Editing a minibinder against an archaeal OB domain-containing protein

The target is an OB domain-containing protein from Archaea.

Target sequence: MAEAIETGEQRKRNIAFKLRIGDILKARPITDGDKFLFVELGDKKVARVNILANCVDKYIQDGEKKYASLTVDDASGQIRLKAFGEDIEGLKEVVQGDTLQIIGTVREWNAELYIIPEVVKKVDPRWLLVRKLEIQNSRKDLPEDSNSPLKDMIMQKIKEAETDGGLDIDVIIMDTEASPDLINNEIKSLLEEGLIYEPRPGRLRWLG

Starting binder: GIEEKIRILEELIGMNDNEVFKRAEKYKKQAKREGDEDILDFIDDIMPYALEGNLNALRVILEKLRAAQ

Folding the sequences together gives this model.
């Protein structure tokens, strides 16, 4: 297959699809022989993406071989950004906990999907919620439950823990008068709504 | 084109594995300067192998490119 979907020329008019990371990871990889081309999501050929996600891990090697990797998470999944050579400069200012708008090209290496970033920009964490609702609305999946006393209480506990760098899920379960299953369901809902994020396994921080 | 990609790989597999990344990085800079998106895309695909110094993986890619001509 020729490279008609070419992502690398000034023909960068390929659409950067607004997606959740989980959508990218579930999409079917399409190859030409052994060369990865794009992921197929429904009827869309997705080579370029526009995602909002939190940086949850950062690795920079700025020596003889220059390489940087960010792990980003939008509650629907995690994916890495990878930069090589002088391109690592664009990632140096990112810190764990930053919310980022990322435009870049999906690639596959060793059975791992990752992104070569074109744009990485710090944004207000509240844009995670906007993006989640925008995508849900285009799929007519908008959640109908609005207020939950349990959800509100969990949110308040997480907000109050900001000065401590967040709150452990185990502590929420121990301190909240509800079954662990209900608490976990509300935490999952809050994560999916983009109201909180999980910078490390088992630890939650407020996105607001 | 495919001929240039083959030539790049032939050079890289002939180098010490600890020098491959620097040479690949030079090809990346050249492709950026020339606006050669096809070669830039290709270099980005092989950069993980170059980072590891994995000449065997590069040889496999080379053989596949030769077979595809």
């Amino acid at each position: 297959m020729a490279e008609a979907i070419e992502t690398g020329e000034q023909r960068k008019r390929n659409i950067a699809f607004k997606l959740r990371i989980g959508d990218i990871l579930k999409a079917r990889p399409i190859t030409d022989g052994d060369k990865f081309l794009f992921v197929e999501l429904g009827d869309k050929k997705v080579a370029r993406v526009n995602i909002l996600a939190n940086c949850v891990d950062k690795y920079i090697q700025d020596g003889e071989k220059k390489y940087a990797s960010l792990t980003v998470d939008d509650a629907s999944g995690q994916i890495r950004l990878k930069a090589f050579g002088e391109d690592i400069e664009g990632l140096k200012e990112v810190v764990q906990g930053d919310t980022l708008q990322i435009i870049g090209t999906v690639r596959e290496w060793n059975a791992e999907l990752y992104i070569i970033p074109e744009v990485v920009k710090k944004v207000d964490p509240r844009w995670l919620l906007v993006r989640k609702l925008e995508i849900q609305n285009s799929r007519k999946d908008l959640p109908e439950d609005s207020n939950s006393p349990l959800k509100d209480m969990i949110m308040q506990k997480i907000k109050e823990a900001e000065t401590d760098g967040g709150l452990d899920i185990d502590v929420i379960i121990m301190d909240t008068e509800a079954s662990p299953d209900l608490i976990n369901n509300e935490i999952k809902s809050l994560l999916e709504e983009g109201l909180i994020y999980e910078p490390r396994p088992g630890r939650l921080r407020w996105l607001g | 084109g495919i001929e240039e990609k083959i030539r790049i790989l032939e050079e890289l597999i002939g180098m010490n594995d600890n020098e491959v990344f620097k040479r690949a990085e030079k090809y990346k800079k050249q492709a950026k300067r020339e606006g050669d998106e096809d070669i830039l895309d290709f270099i980005d695909d092989i950069m993980p192998y170059a980072l590891e110094g994995n000449l065997n993986a590069l040889r496999v890619i080379l053989e596949k490119l030769r077979a595809a001509q």

Every structure and every shift in binding described here comes from computation, not measurement.

Is complex formation favored or disfavored by arginine in place of the binder's Lys32?

Result: Favored, in the prediction. On helix 2, lysine forms a salt bridge with target Asp87. Arginine pairs with both Glu86 and Asp87, probably because its broader charged group can span the two acids. This candidate becomes the reference, the best design so far and the base for further edits.

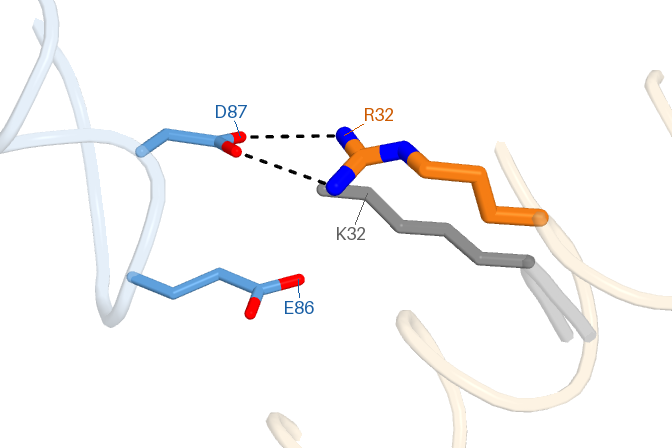
Binder Lys32 (old, gray) and arginine (new, orange), with target Glu86 and Asp87 (blue). Throughout, dashed lines are the polar contacts of just the one model drawn; the text counts only contacts that most of the models share.

Does the candidate with tyrosine in place of Glu25 hold the target more tightly?

Result: Seemingly yes, as modelled. The helix 2 glutamate touches target Gly85 and hydrogen bonds to the Glu86 backbone. Tyrosine lies along the target from Phe84 to Asp87 and hydrogen bonds to Asp87. Covering more surface while removing a negative charge beside two acids plausibly helps. The edit is kept.

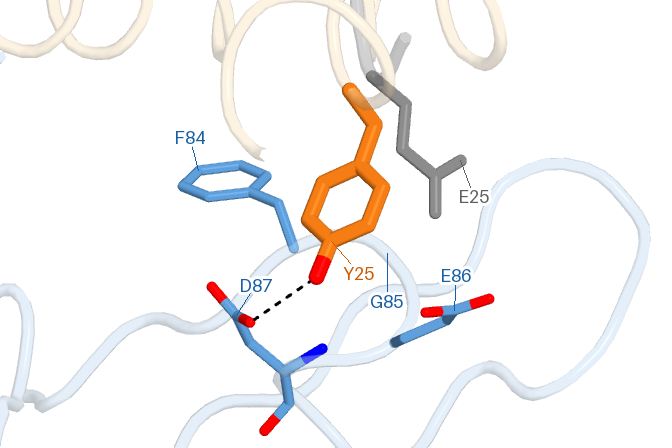
Tyrosine in place of Glu25, with target Phe84, Gly85, Glu86 and Asp87.

Are leucine in place of Phe42, tyrosine in place of Asp44 and histidine in place of Pro48 likely to strengthen binding?

Result: Yes, a gain is predicted. All sit on helix 3, where position 42 has no lasting target contact before or after. Tyr44 keeps aspartate's contacts with target Arg107 and Ile116 and adds Phe84. Where proline meets only target Trp109, His48 also reaches Phe84 and Tyr114 and hydrogen bonds to Lys82. Rings may suit this aromatic patch, but no single edit can take the credit. All three join the reference.

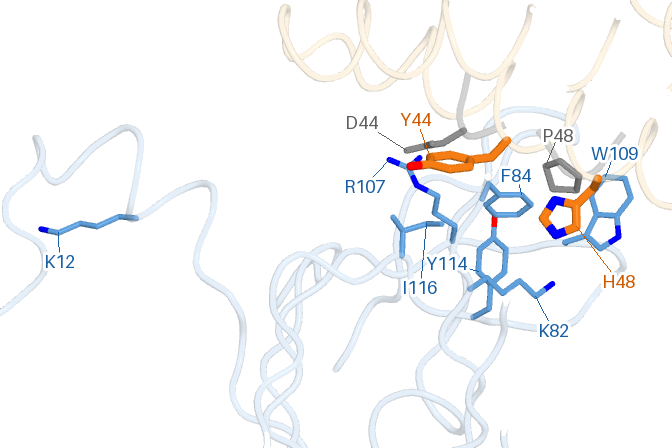
Tyrosine in place of Asp44 and histidine in place of Pro48, with target Lys82, Phe84, Arg107 and Trp109.

Does glutamine in place of Lys26 compromise binding relative to the reference?

Result: No, it is predicted to match it. Neither side chain at this helix 2 position steadily touches the target. Lysine stays.

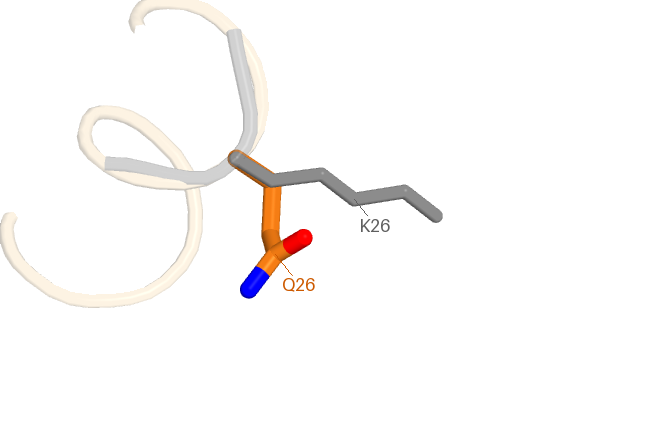
Glutamine in place of Lys26, with no target residue near enough to draw.

Is complex formation favored or disfavored by phenylalanine in place of Leu40, asparagine in place of Asp41 and arginine in place of Tyr44?

Result: Strongly disfavored, by prediction. In the reference, target Arg107 grazes binder Leu40, pairs with Asp41 and rests against Tyr44. Removing an acid and adding a positive charge there could be costly, but the candidate cannot be placed reliably on the target, so its contacts are unknown. The edits are dropped.

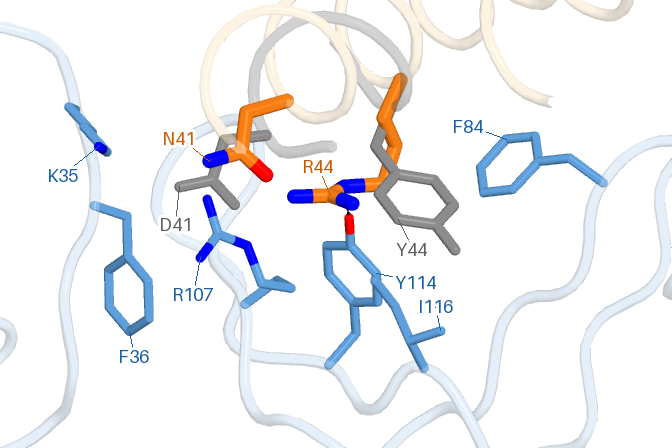
Arginine in place of Tyr44 and asparagine in place of Asp41, with target Lys35, Phe84 and Arg107.

Does the binder hold on more tightly with tryptophan in place of Lys5, tyrosine in place of His48 and tryptophan in place of Tyr49?

Result: Seemingly not; its predicted grip loosens greatly. Trp5 makes no lasting contact, and Trp49 meets target Trp109 as tyrosine does. Tyr48 keeps the hydrogen bond to target Lys82 and presses against it, but loses Tyr114. The larger rings may fit poorly, though their effects are entangled here. The reference stands.

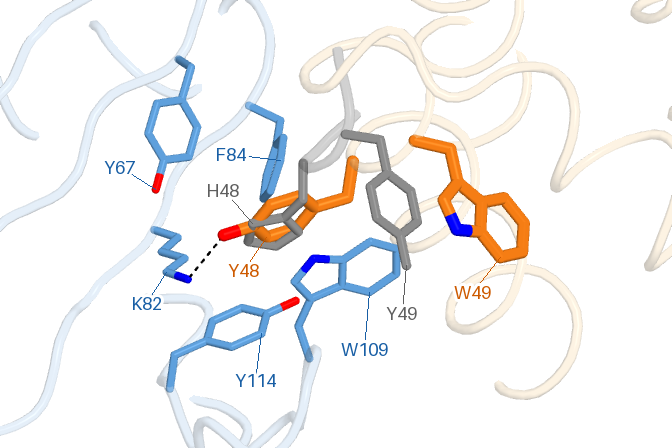
Tyrosine in place of His48 and tryptophan in place of Tyr49, with target Lys82, Phe84, Trp109 and Tyr114.

Is serine in place of Asp41 likely to strengthen binding?

Result: No, the predicted effect is neutral. Aspartate touches target Lys35 and pairs with Arg107, while serine only skims them, suggesting that this salt bridge is dispensable. Aspartate stays.

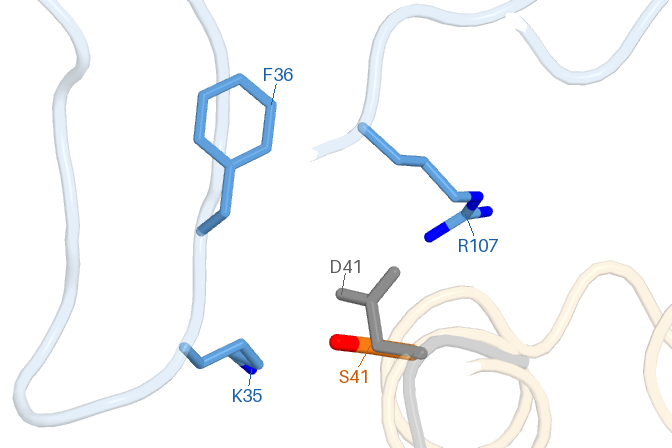
Serine in place of Asp41, with target Lys35, Phe36 and Arg107.

Do glutamate in place of Phe21, histidine in place of Lys22 and glutamine in place of Asp41 compromise binding?

Result: Yes, severely, in the prediction. Phe21, on helix 2, lies against target Lys65, Lys66 and Phe84. Glutamate still touches Lys65 and bonds to the Lys66 backbone, but both it and binder Tyr25 lose Phe84. Position 22 has no steady contact either way, and Gln41 trades the bridge to target Arg107 for a bond to the Phe36 backbone. Lost aromatic packing is a plausible cause, though not isolated. None is kept.

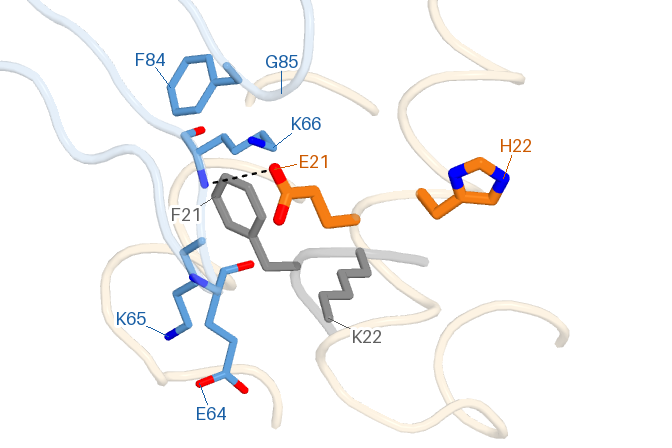
Glutamate in place of Phe21 and histidine in place of Lys22, with target Glu64, Lys65, Lys66 and Phe84.

Does alanine in place of Asp45 favor or disfavor complex formation?

Result: Neither; computed formation is essentially unaffected. Both residues touch target Trp109, which apparently does not need an acid here. The reference is unchanged.

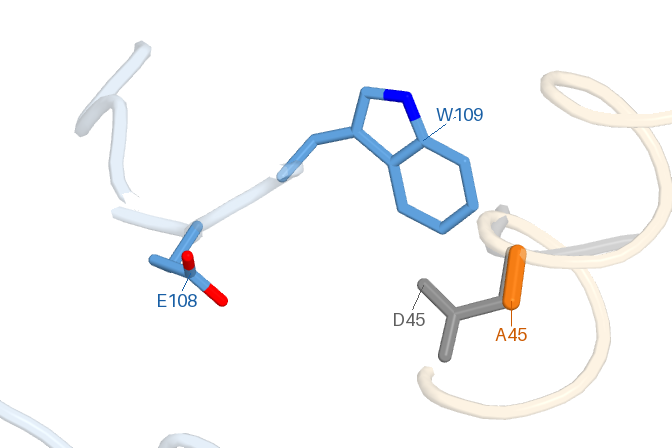
Alanine in place of Asp45, with target Glu108 and Trp109.

Does tyrosine in place of His48, on its own, give a tighter hold?

Result: Seemingly not; the modelled grip loosens. Tyrosine retains all of histidine's partners, but binder Asn18 and Leu51 lose contacts with target Lys65, and binder Lys28 loses its bond to the target's Phe84 backbone. The bigger ring may nudge the helices out of position. Histidine stays.

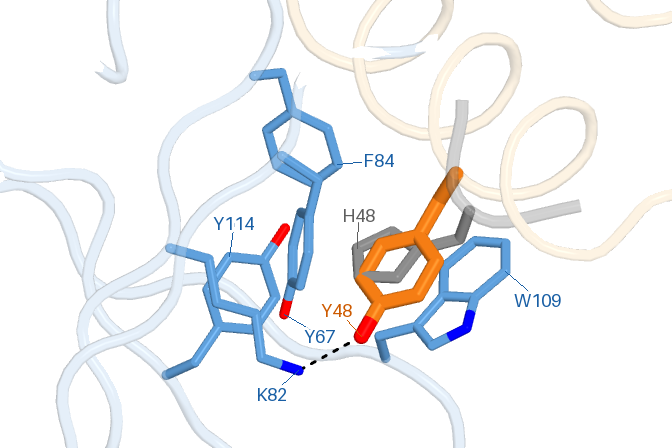
Tyrosine in place of His48, with target Lys82, Phe84, Trp109 and Tyr114.

Is leucine in place of His48 likely to strengthen binding?

Result: No, it is expected to be neutral. Leucine keeps target Phe84 and Trp109 but gives up Tyr114 and the Lys82 hydrogen bond. Since tyrosine keeps that bond and fares worse, size seems to matter more here than hydrogen bonding. The edit is not kept.

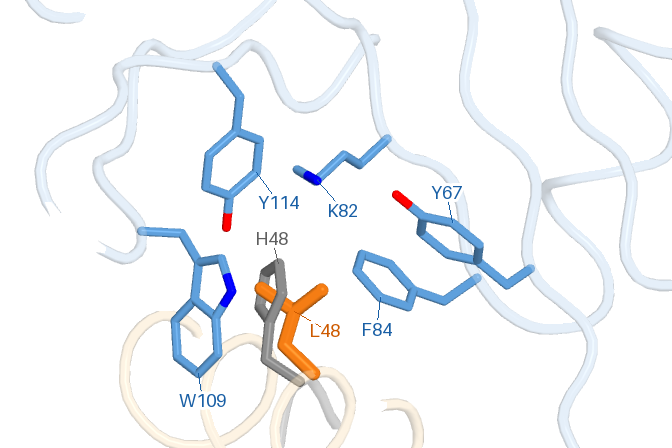
Leucine in place of His48, with target Lys82, Phe84, Trp109 and Tyr114.

Does tyrosine in place of Leu51 compromise binding?

Result: Yes, the predicted loss is large. This helix 3 leucine nestles among target Lys65, Tyr67 and Phe84. Tyrosine keeps Tyr67 and gains hydrogen bonds to target Tyr59 and Gln61, but no longer packs against Lys65 or Phe84. The new polar contacts apparently cannot replace a snug nonpolar fit. Leucine stays.

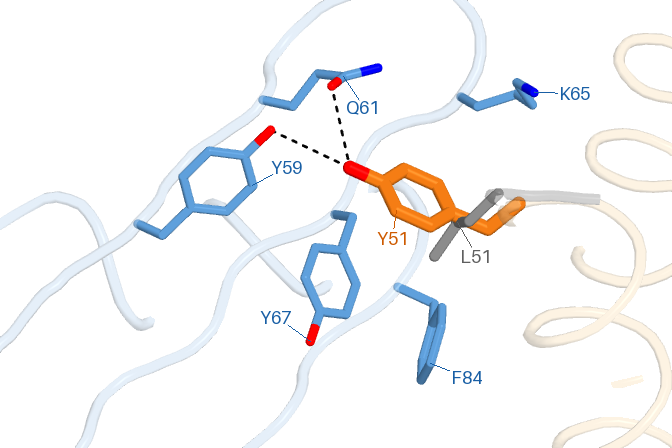
Tyrosine in place of Leu51, with target Tyr59, Gln61, Lys65, Tyr67 and Phe84.

Is complex formation favored or disfavored by arginine in place of Lys5?

Result: Neither, as computed. The helix 1 lysine sits near the like charge of target Lys35, while arginine has no settled contact. Any repulsion seems minor, and the reference stands.

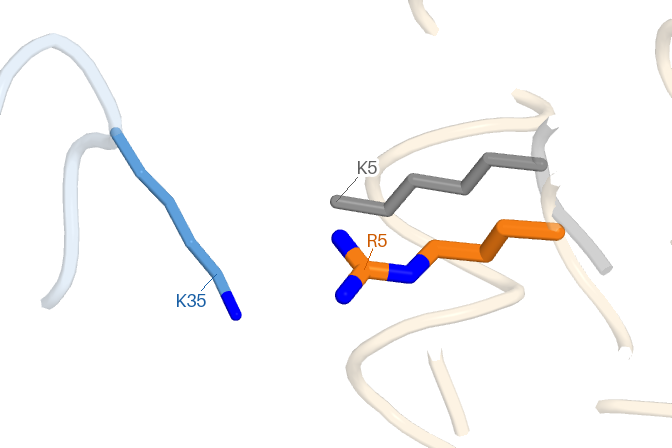
Arginine in place of Lys5, with target Lys35.

Does the binder hold on more tightly with leucine in place of each of Lys28, Tyr44 and Glu52?

Result: Seemingly not; its predicted grip stays similar. Position 28 loses its bonds to target Asp87 and the Phe84 backbone, and position 52 its hydrogen bond to target Trp109. Leu44 still covers target Phe84, Arg107 and Ile116. Preserved packing may be enough, although the edits could offset one another. None is carried forward.

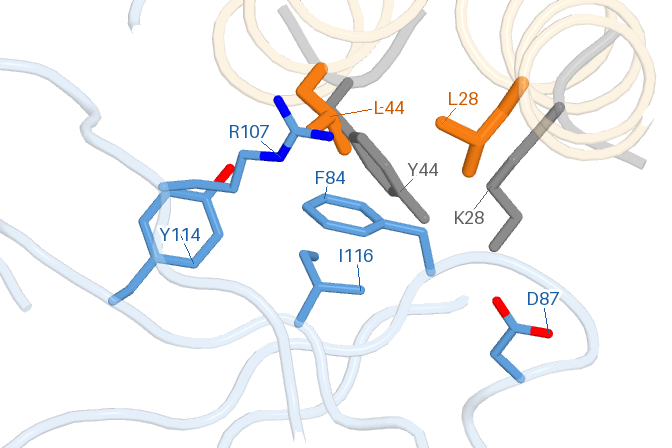
Leucine in place of Tyr44 and Lys28, with target Phe84, Asp87, Arg107 and Ile116.

Are histidine in place of Asn18, arginine in place of Glu37 and phenylalanine in place of Leu40 likely to strengthen binding?

Result: No, they are predicted to weaken it sharply. His18 lacks asparagine's hydrogen bond to target Lys65. Arg37 abandons glutamate's salt bridge with target Arg107 for contacts with Glu6 and Leu37, and binder Phe40 settles on target Ile116. Binder Tyr44 and Leu51 both lose packing, so the edits together may pull the central interface askew. They are discarded.

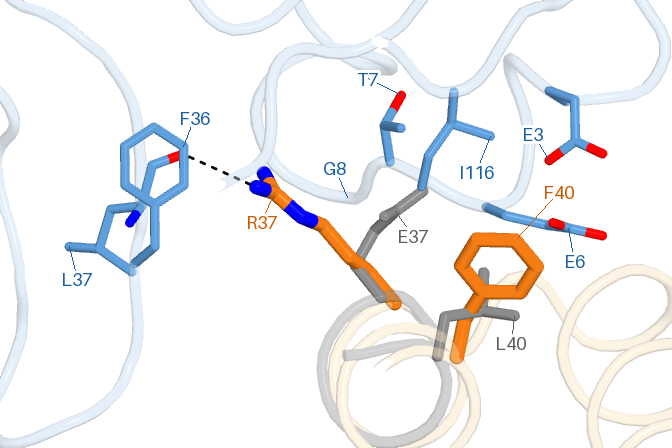
Arginine in place of Glu37 and phenylalanine in place of Leu40, with target Glu6, Leu37 and Ile116.

Does leucine in place of Asp45 compromise binding?

Result: No, modelled binding matches the reference. Leucine touches target Trp109 as aspartate and alanine do, so extra nonpolar bulk seems to earn nothing. Aspartate stays.

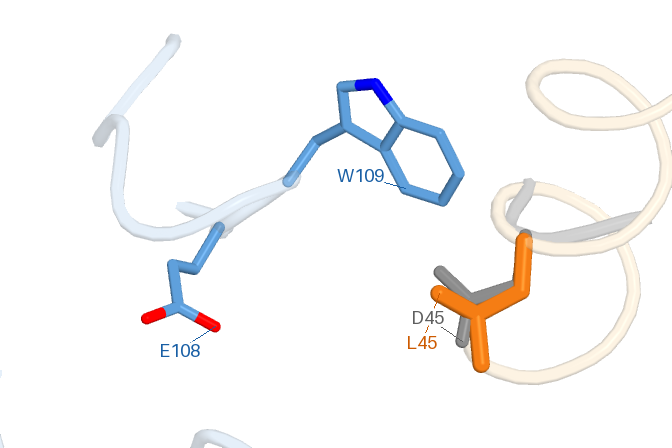
Leucine in place of Asp45, with target Glu108 and Trp109.

Does glutamine in place of Lys5 favor or disfavor complex formation?

Result: Neither, by prediction. Glutamine removes the positive charge near target Lys35 and makes no lasting contact, again suggesting that the repulsion matters little. Lysine stays.

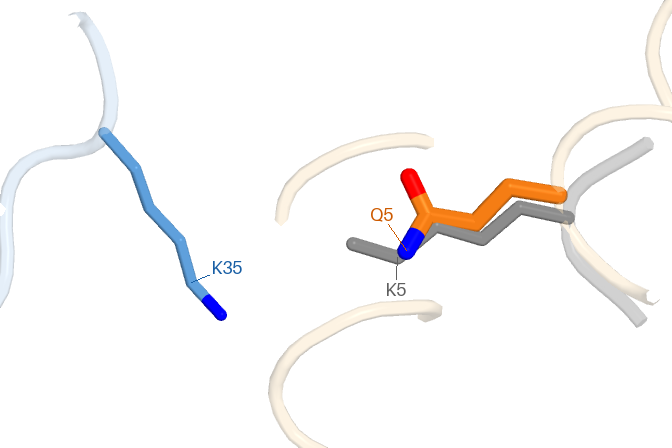
Glutamine in place of Lys5, with target Lys35.

Does the candidate with methionine in place of Ile43 hold the target more tightly?

Result: Seemingly yes, as modelled. Neither residue at this helix 3 position steadily touches the target. Elsewhere, binder Lys22, Tyr25 and Asp41 gain contacts with target Glu64, Asp87 and Lys35 respectively, while binder Lys28 loses its bond to the target's Phe84 backbone. Methionine may adjust how the helices sit, but the contacts do not clearly explain the gain. The edit is kept.

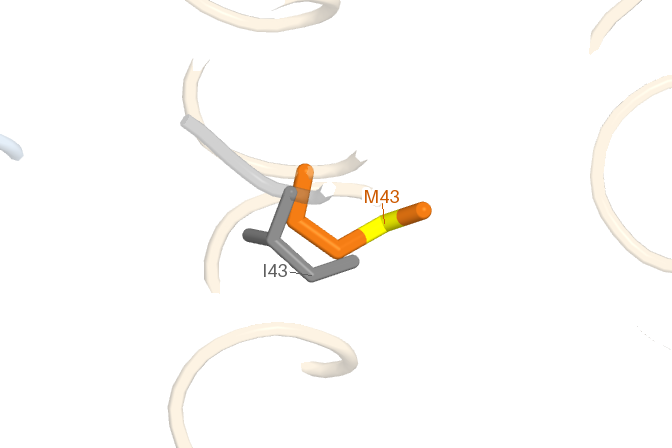
Methionine in place of Ile43, with no target residue near enough to draw.

This last candidate is the best overall and is predicted to bind far better than the starting design. It carries Tyr25, Arg32, Leu42, Met43, Tyr44 and His48.

Final binder: GIEEKIRILEELIGMNDNEVFKRAYKYKKQARREGDEDILDLMYDIMHYALEGNLNALRVILEKLRAAQ

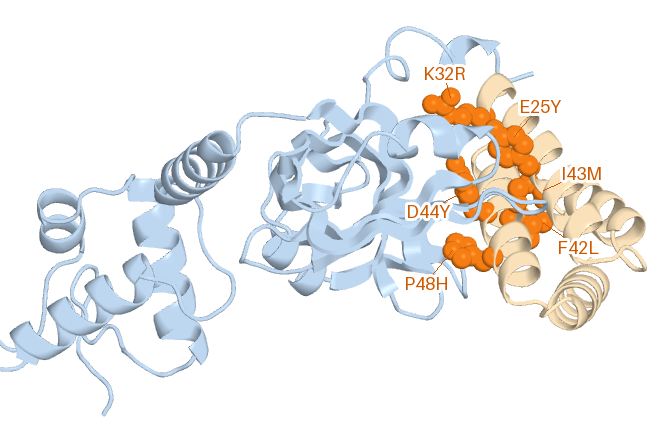
The final complex, with the target pale blue, the binder pale orange and the side chains that differ from the start as orange spheres.

The predictions favor a binder that surrounds target Phe84 with aromatic and nonpolar side chains, here Phe21, Tyr25, Tyr44, Met47, His48 and Leu51. Binder position 25 benefits from a ring that can also hydrogen bond. Position 48 suits a medium-sized histidine or leucine against target Phe84 and Trp109, position 51 suits leucine, and position 44 appears to accept tyrosine or leucine. At the edge, arginine at 32 is favored near the target's acidic Glu86 and Asp87, although its salt bridges do not persist in the final model. Methionine at 43 shows that a position without direct contact can matter too.

The predictions argue against tyrosine at binder positions 48 and 51. Less certainly, because the edits come in groups, they discourage an acid at 21 and arginine at 37 or 44 near target Arg107. The single edits tried at 5, 26, 41 and 45 change little. Overall, they favor preserving close packing around target Phe84 over adding hydrogen bonds at its expense.